The target is ferredoxin from Pseudomonadota.

Target sequence: MYVILTTKPDEFHTVMEDGVTSVESYDYIFYGRKRANFTIAQIDGAERITIVEDTPPNIVNKVPSKLFESFGTLEEARAELDTLTHYGSMDIELRLV

Starting nanobody, numbered sequentially along its chain: EVQLVESGGGVVQPGRSLRLSCAASGFTIRNANMHWVRQAPGKGLEWIGNIFKSGSTDYNPSLKSLVTISRDDSTNTLYLQMNSLRAEDTAIYYCAKEAGGGYGRAFAFHMDYWGKGTLVTVSS

Computed backbone of the complex, before any changes:
Amino acid sequence: MYVILTTKPDEFHTVMEDGVTSVESYDYIFYGRKRANFTIAQIDGAERITIVEDTPPNIVNKVPSKLFESFGTLEEARAELDTLTHYGSMDIELRLV
Amino acid sequence: EVQLVESGGGVVQPGRSLRLSCAASGFTIRNANMHWVRQAPGKGLEWIGNIFKSGSTDYNPSLKSLVTISRDDSTNTLYLQMNSLRAEDTAIYYCAKEAGGGYGRAFAFHMDYWGKGTLVTVSS
């Protein structure tokens, strides 16, 4: 089972804790600026995903892992990322990191 | 329910200035990153810029010197100031709300709510 985890600079980040294994990460570049990072990860035993807000008061959220859309294969997760970045004729790029 | 309503469009002569408004309802505008986007006749969408929750702004480099985005939190209204208008600025102008939260899904940067648009025609 693969999920897509998001970090938005200066808004929030996803913490990679036990039971979550990063597989591939992509920077989302919008008009030359990094606006997000998307990490394809495997969930192995993690019941909750930790997301930390980066603006005061810096709330820590424990989100049930079942709320994340899951993909059976890495290829399906990659395809989902690709479709999420198609936004008309706007200047959008995914960069593998 | 989220709604965005643009206003202030119309016919304007080249070299003039115009301010567009976007009245937001169904959410608090300061809690979202807000964008202006335009579409010229027969063309694709062109991003103009955004205002972050913090109040800081970012702009399409090709338009940076011609536009200013601002927000009035007390009236829940977004603004676009356009200066030195040119014929190529003729377009439908949209305000858009950036998709927020929802940690359980990929949060691909995209606008989840759009206004109906307001037409600006720059013509002599």

Every structure and change in binding described here is a computational prediction rather than a measurement.

## N33→V

What happens when N33→V puts a nonpolar side chain in the binder's CDR1? Predicted binding is essentially unchanged. Asparagine donates a hydrogen bond to the target's E11, while valine only grazes that residue, so the bond appears dispensable. The starting design remains the parent, the best so far, from which the next mutant is made.

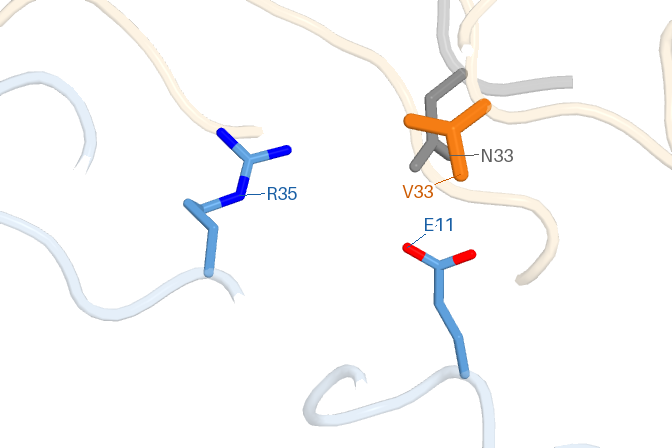
N33→V is shown with the old side chain in gray, the new one in orange, and target residues E11 and R35 in blue. Dashes in these pictures mark polar contacts in a single prediction; some don't hold up in repeat predictions, and the text doesn't count them.

## F52→Y

Does adding a hydroxyl in CDR2, through F52→Y, make a difference? The mutant scores about level with the parent, which stays. Phenylalanine hardly reaches the target's R35, whereas tyrosine rests against it and forms a hydrogen bond. An exposed arginine can also bond to water, which may be why the new partner adds so little.

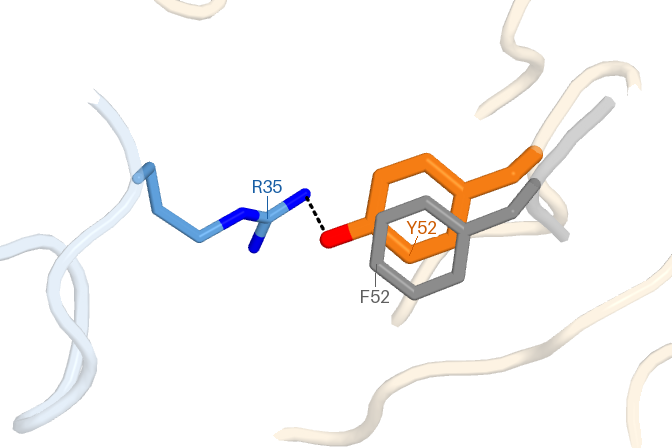
F52→Y appears beside the target's R35.

## A108→G

What if A108→G removes a methyl group from CDR3? The ranking hardly moves, and alanine is retained. Its contact with the target's L84 gives way to glycine's faint touch on L84 and Y28. Elsewhere, binder W47 gains contact with target M90, and binder Y103 loses target V63. These small shifts may offset one another.

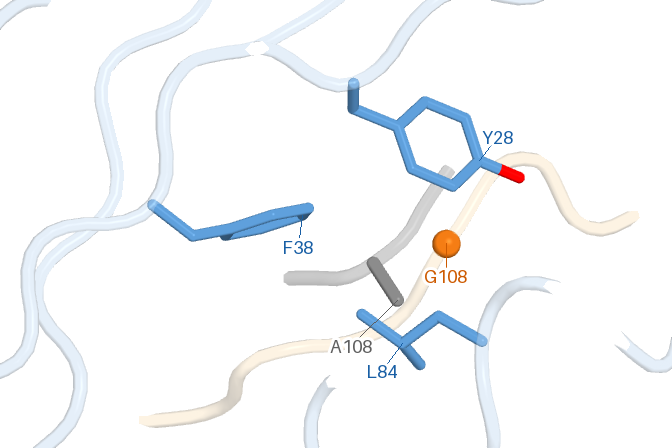
A108→G is drawn with target residues Y28, F38 and L84.

## F109→V

How does F109→V, trading a CDR3 ring for a small branched side chain, fare? It ranks far higher and becomes the parent. Valine meets the same target residues, Y28, F30 and R35, although a backbone hydrogen bond to Y28 is lost. The binder's neighboring A108 now lies against Y28 too, suggesting that less bulk lets the loop settle more comfortably.

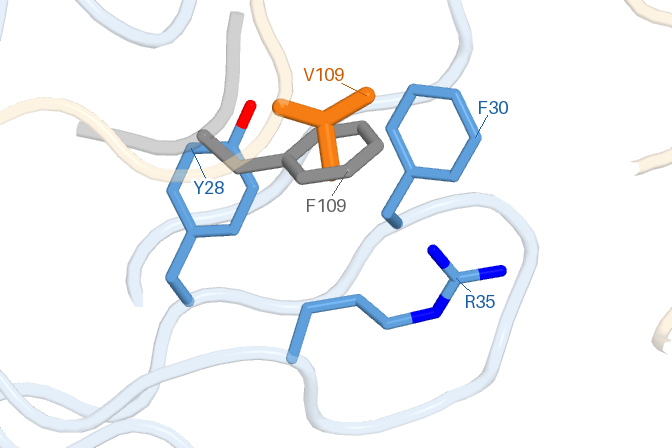
F109→V is shown among the target's Y28, F30 and R35.

## V109→I

What does one more carbon at that position, V109→I, do? It is predicted to diminish binding, so valine stays. Isoleucine still touches the target's Y28, F30 and R35, and the contacts alone do not explain the drop. Since both isoleucine and phenylalanine trail valine, limited room is a reasonable inference.

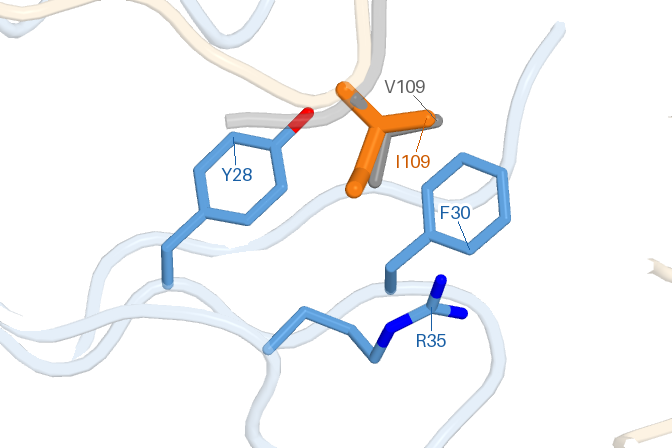
V109→I appears with target residues Y28, F30 and R35.

## A108→L

How does the adjacent position respond to the larger side chain of A108→L? The mutant scores below the parent and is set aside. In this parent, alanine nestles against the target's Y28 and F38, while leucine meets L84 instead. Binder A106 and V109 lose target F38 and F30, respectively, and binder G104 loses its backbone bond to target E69. The added bulk seems to displace much of the loop.

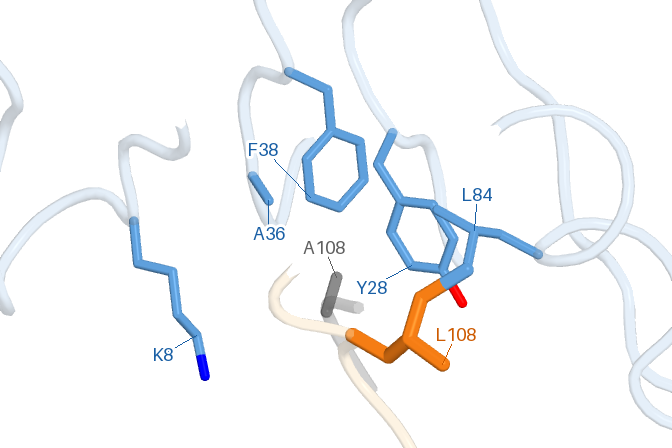
A108→L is drawn with the target's K8, Y28, A36, F38 and L84.

## N33→R

What comes of placing a positive charge in CDR1 with N33→R? Predicted binding is sharply reduced, and the parent stands. Arginine replaces the hydrogen bond to target E11 with a salt bridge and bonds to the target backbone at P9 and R35. However, it also presses against the target's positive K8, and binder F52 and V109 lose contact with R35. As valine is tolerated here, repulsion and crowding are likelier causes than the absence of asparagine.

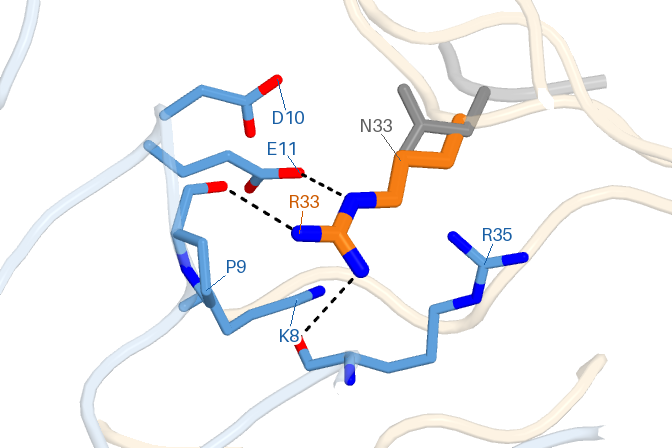
N33→R is shown with target residues K8, P9, D10, E11 and R35.

## D58→E

Does lengthening a CDR2 acid, through D58→E, matter? The two designs rank about the same, and aspartate is kept. Either acid lies against the target's R33 and forms salt bridges with its R33 and R35. Those long, flexible arginines can probably accommodate either reach.

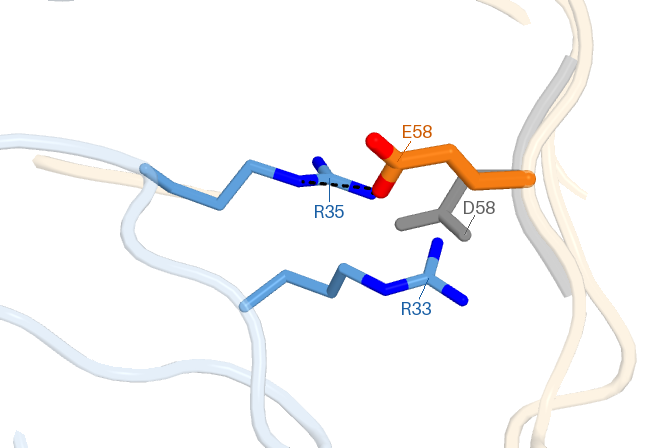
D58→E appears alongside the target's R33 and R35.

## N50→H and V109→P

What follows when N50→H in CDR2 is combined with V109→P in CDR3? The mutant ranks far lower and is dropped. In the parent, N50 hydrogen-bonds to target R35, and V109 sits against target Y28, F30 and R35. The mutant cannot be placed reliably on the target, so its contacts are unknown. Histidine adds bulk and proline constrains the backbone, and either or both could be responsible.

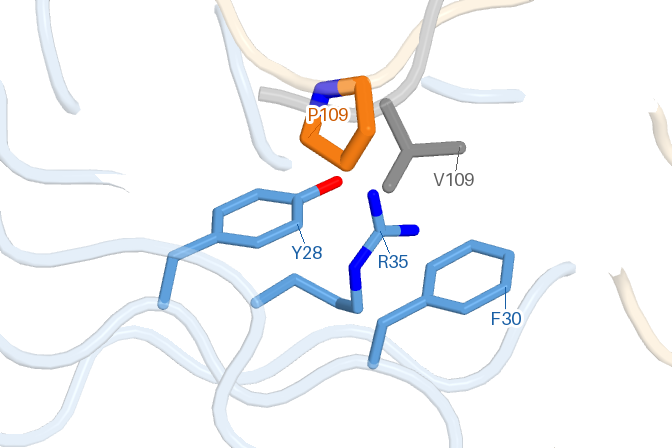
V109→P is drawn with target residues Y28, F30 and R35.

## R105→L

What is the effect of removing a CDR3 charge with R105→L? By the model, this mutant is less likely to bind, so arginine remains. Arginine only brushes the target's E69 here, and leucine only brushes its T6. Yet binder G104 loses its backbone bond to E69, and binder H110 parts from target Y87. Arginine may help position the loop even when it makes little direct contact.

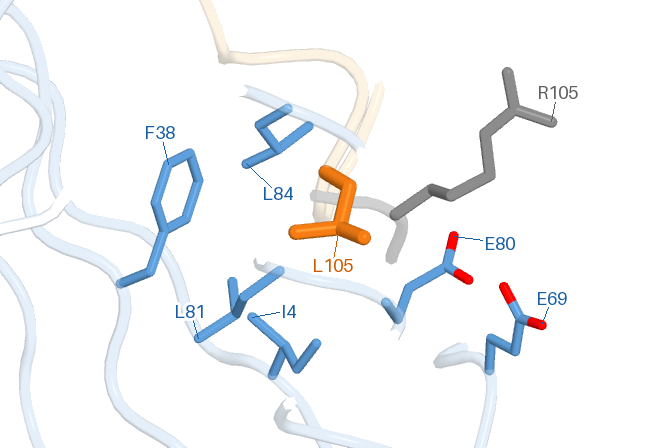
R105→L is shown with the target's I4, F38, E69, E80, L81 and L84.

## G104→V and M111→Y

How do the larger CDR3 side chains of G104→V and M111→Y perform together? They are predicted to boost binding, and both enter the new parent. Valine keeps glycine's backbone bond to target E69 and adds nonpolar contact with target L67 and F68. Tyrosine, like methionine, leans on target Y87 and bonds to it through the backbone. Binder W47 also gains contact with target M90. Valine's added packing is a plausible explanation, but this mutant cannot separate the substitutions.

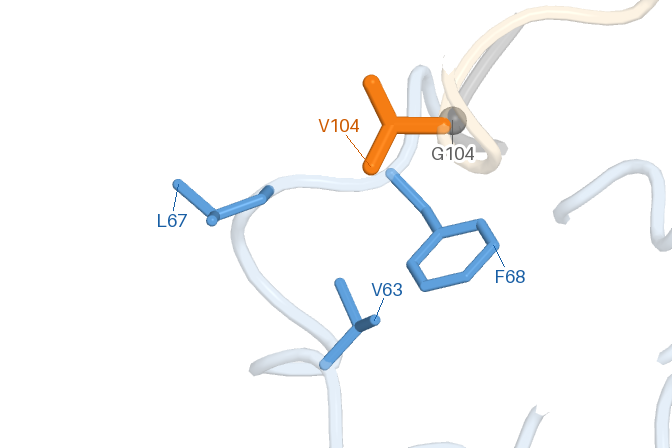
G104→V appears with target residues V63, L67 and F68.

## Y103→E and V104→G

What if Y103→E introduces an acid into CDR3 while V104→G restores glycine? The pair scores far below the parent and is not kept. Tyrosine lies against the target's F12, I51 and N61 and hydrogen-bonds to E53 and N61, but glutamate finds no lasting partner. Glycine gives up target L67, F68 and E69, merely skimming I51, and binder A106 loses target I4. This stretch seems to lose its hold, perhaps partly because an acid suits neither a nonpolar patch nor the nearby E53.

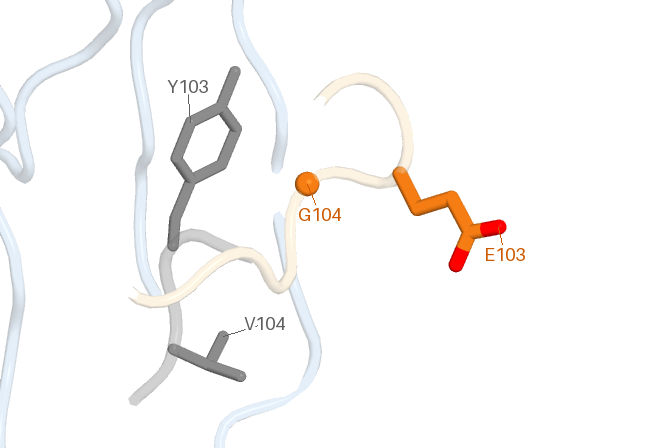
Y103→E and V104→G are shown with the old binder laid onto the new pose.

## R105→F

How does an aromatic ring compare with arginine in the CDR3 substitution R105→F? It ranks lower, leaving the parent in place. Here arginine forms a salt bridge with the target's E69, whereas phenylalanine makes no consistent contact. The backbone bond from binder position 104 to E69 disappears, as it does with leucine, which supports the idea that arginine steadies this segment.

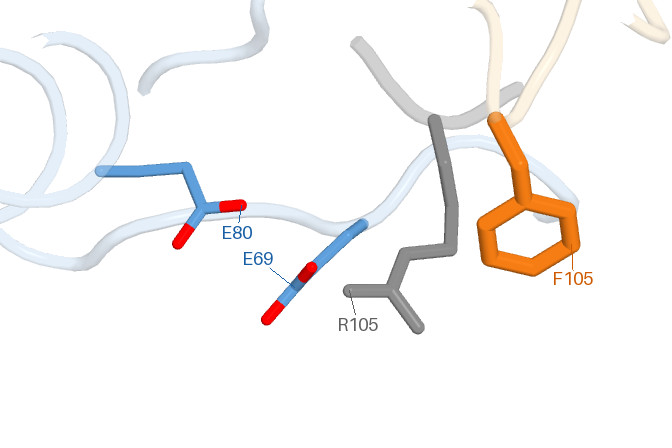
R105→F is drawn beside the target's E69 and E80.

## G102→Y

Does a large side chain earlier in CDR3, from G102→Y, change anything? Predicted binding stays about the same, and glycine is retained. Neither residue maintains contact with the target, so the ring probably has room but nothing to engage.

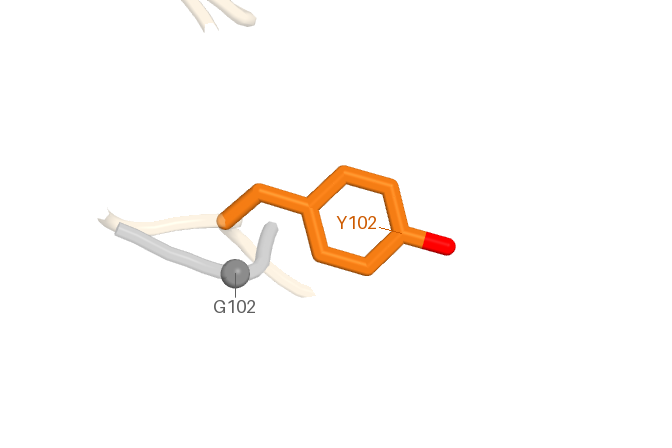
G102→Y is shown with no target residue near enough to draw.

## V104→G and F107→G

What happens when V104→G and F107→G strip side chains from CDR3? Predicted binding is reduced, and neither is carried forward. Position 104 exchanges its contacts with target L67, F68 and E69 for a backbone bond to T6. Position 107 touches the target only lightly with either residue. Farther away, binder N33 and K53 lose their bonds to target E11. Lost packing and a more flexible loop could both contribute.

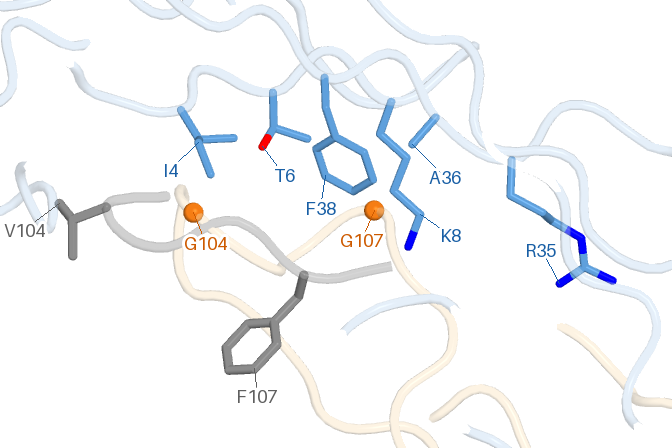
V104→G and F107→G appear with target I4, T6, K8, R35, A36 and F38, the old binder overlaid on the new pose.

## Y103→F and A108→D

Where does a CDR3 carrying both Y103→F and A108→D rank? It falls below the parent, which is kept. Phenylalanine preserves the ring's contacts with target F12, I51 and N61, but lacks the hydroxyl that bonds to E53 and N61. Aspartate loses alanine's contacts with target Y28 and F38, and the backbone bond between binder V104 and target E69 also goes. The cost may come from the missing hydroxyl, from a charge beside aromatic rings, or from both.

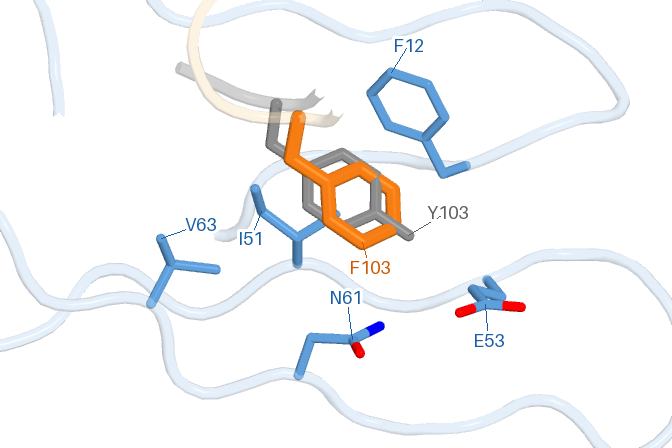
Y103→F is shown among target residues F12, I51, E53, N61 and V63.

## Y111→M

What does Y111→M do, restoring the CDR3 methionine while V104 stays? Predicted binding is improved, and this mutant becomes the parent. Both residues contact target Y87 in the same ways, so the explanation may lie elsewhere. The backbones of binder G101 and F107 gain hydrogen bonds to target K8, and that of G102 to target T6, although binder Y103 loses target N61. The result also points to G104→V as the useful half of the earlier pair.

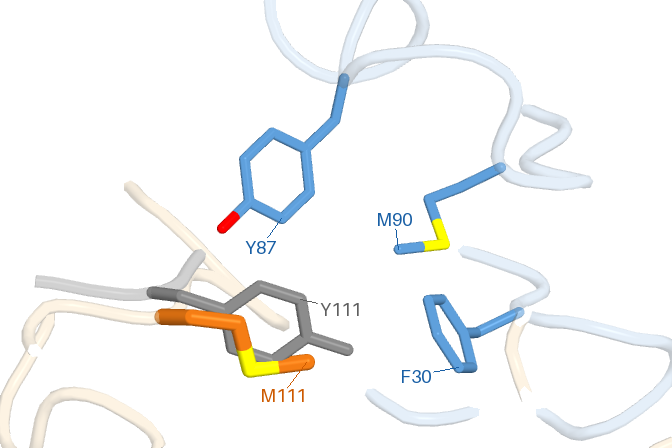
Y111→M is drawn with the target's F30, Y87 and M90.

## N50→P

How does CDR2 take the proline of N50→P? The mutant is far less likely to bind, by the model, and asparagine stays. Its hydrogen bond to target R35 vanishes, and proline offers no stable contact in return. Binder N60 loses target Y31, while G101 and G102 lose their backbone bonds to target K8 and T6. Some contacts form elsewhere, including binder L45 with target M90. Such scattered changes suggest that proline disturbs the backbone as well as removing a bond.

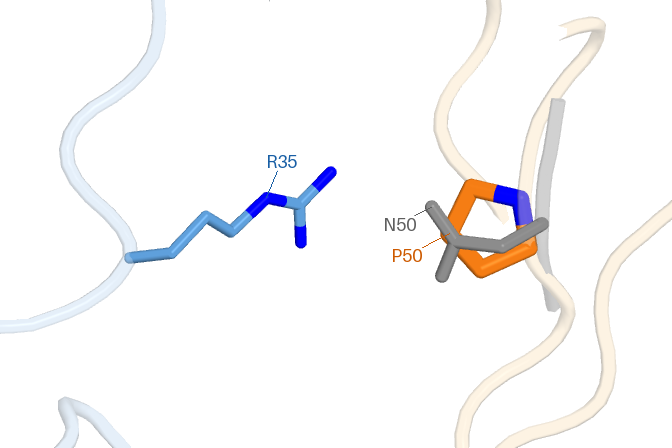
N50→P appears beside target residue R35.

## Y103→V and A106→L

What results from shrinking one CDR3 side chain with Y103→V and enlarging another with A106→L? The mutant scores far below the parent and is not adopted. Valine still meets target F12 and I51 but cannot hydrogen-bond to E53. Leucine keeps alanine's contacts with target I4 and F38 and also reaches E80. Meanwhile, binder N33 and K53 let go of target E11, and G101 of target K8. Either the lost tyrosine or the added bulk may unsettle the fit.

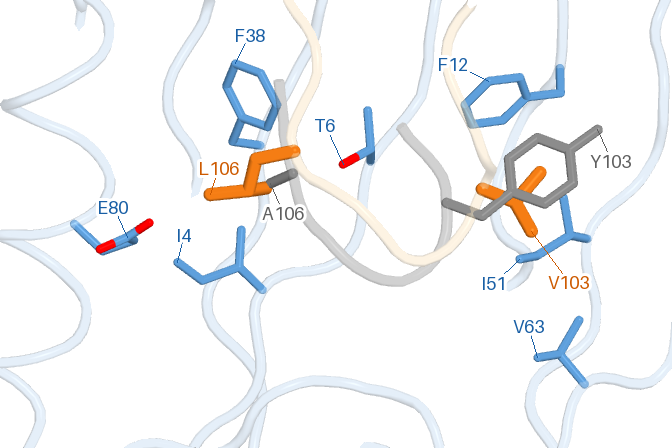
Y103→V and A106→L are shown with target I4, T6, F12, F38, I51, V63 and E80.

## What the target favors

The best design overall is the parent established by Y111→M. It differs from the start only by G104→V and F109→V, ranks far higher, and has a confidently predicted interface.

Final sequence: EVQLVESGGGVVQPGRSLRLSCAASGFTIRNANMHWVRQAPGKGLEWIGNIFKSGSTDYNPSLKSLVTISRDDSTNTLYLQMNSLRAEDTAIYYCAKEAGGGYVRAFAVHMDYWGKGTLVTVSS

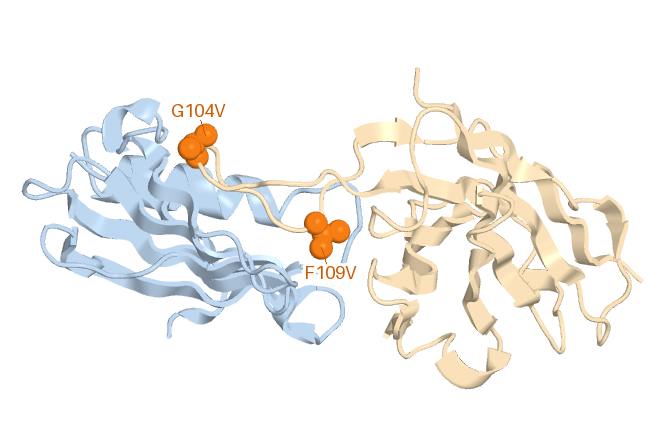
The whole final complex shows the target in pale blue, the binder in pale orange, and the side chains that differ from the start as orange spheres.

The predictions favor a closely fitted CDR3. Valine at 109 suits the target's Y28, F30 and R35 better than the larger residues tried, while valine at 104 reaches target L67 and F68 and keeps the backbone bond to E69. Tyrosine at 103 offers a ring to target F12 and I51 and a hydroxyl to E53, though it is only ever replaced alongside another substitution. A small residue is preferred at 108, arginine at 105, and methionine over tyrosine at 111, beside target Y87.

Outside CDR3, the favored design pairs N50 with target R35, an acid of either length at 58 with target R33 and R35, and K53 with target E11. Framework residues V37 and W47 cover the target's M90, F30 and Y31.

The predictions disfavor bulk at binder positions 108 and 109, arginine at 33 near the target's K8, nonpolar replacements at 105, and proline at 50. They tend to reward a side chain that fits while leaving its neighbors in place, more than one that simply adds contacts of its own.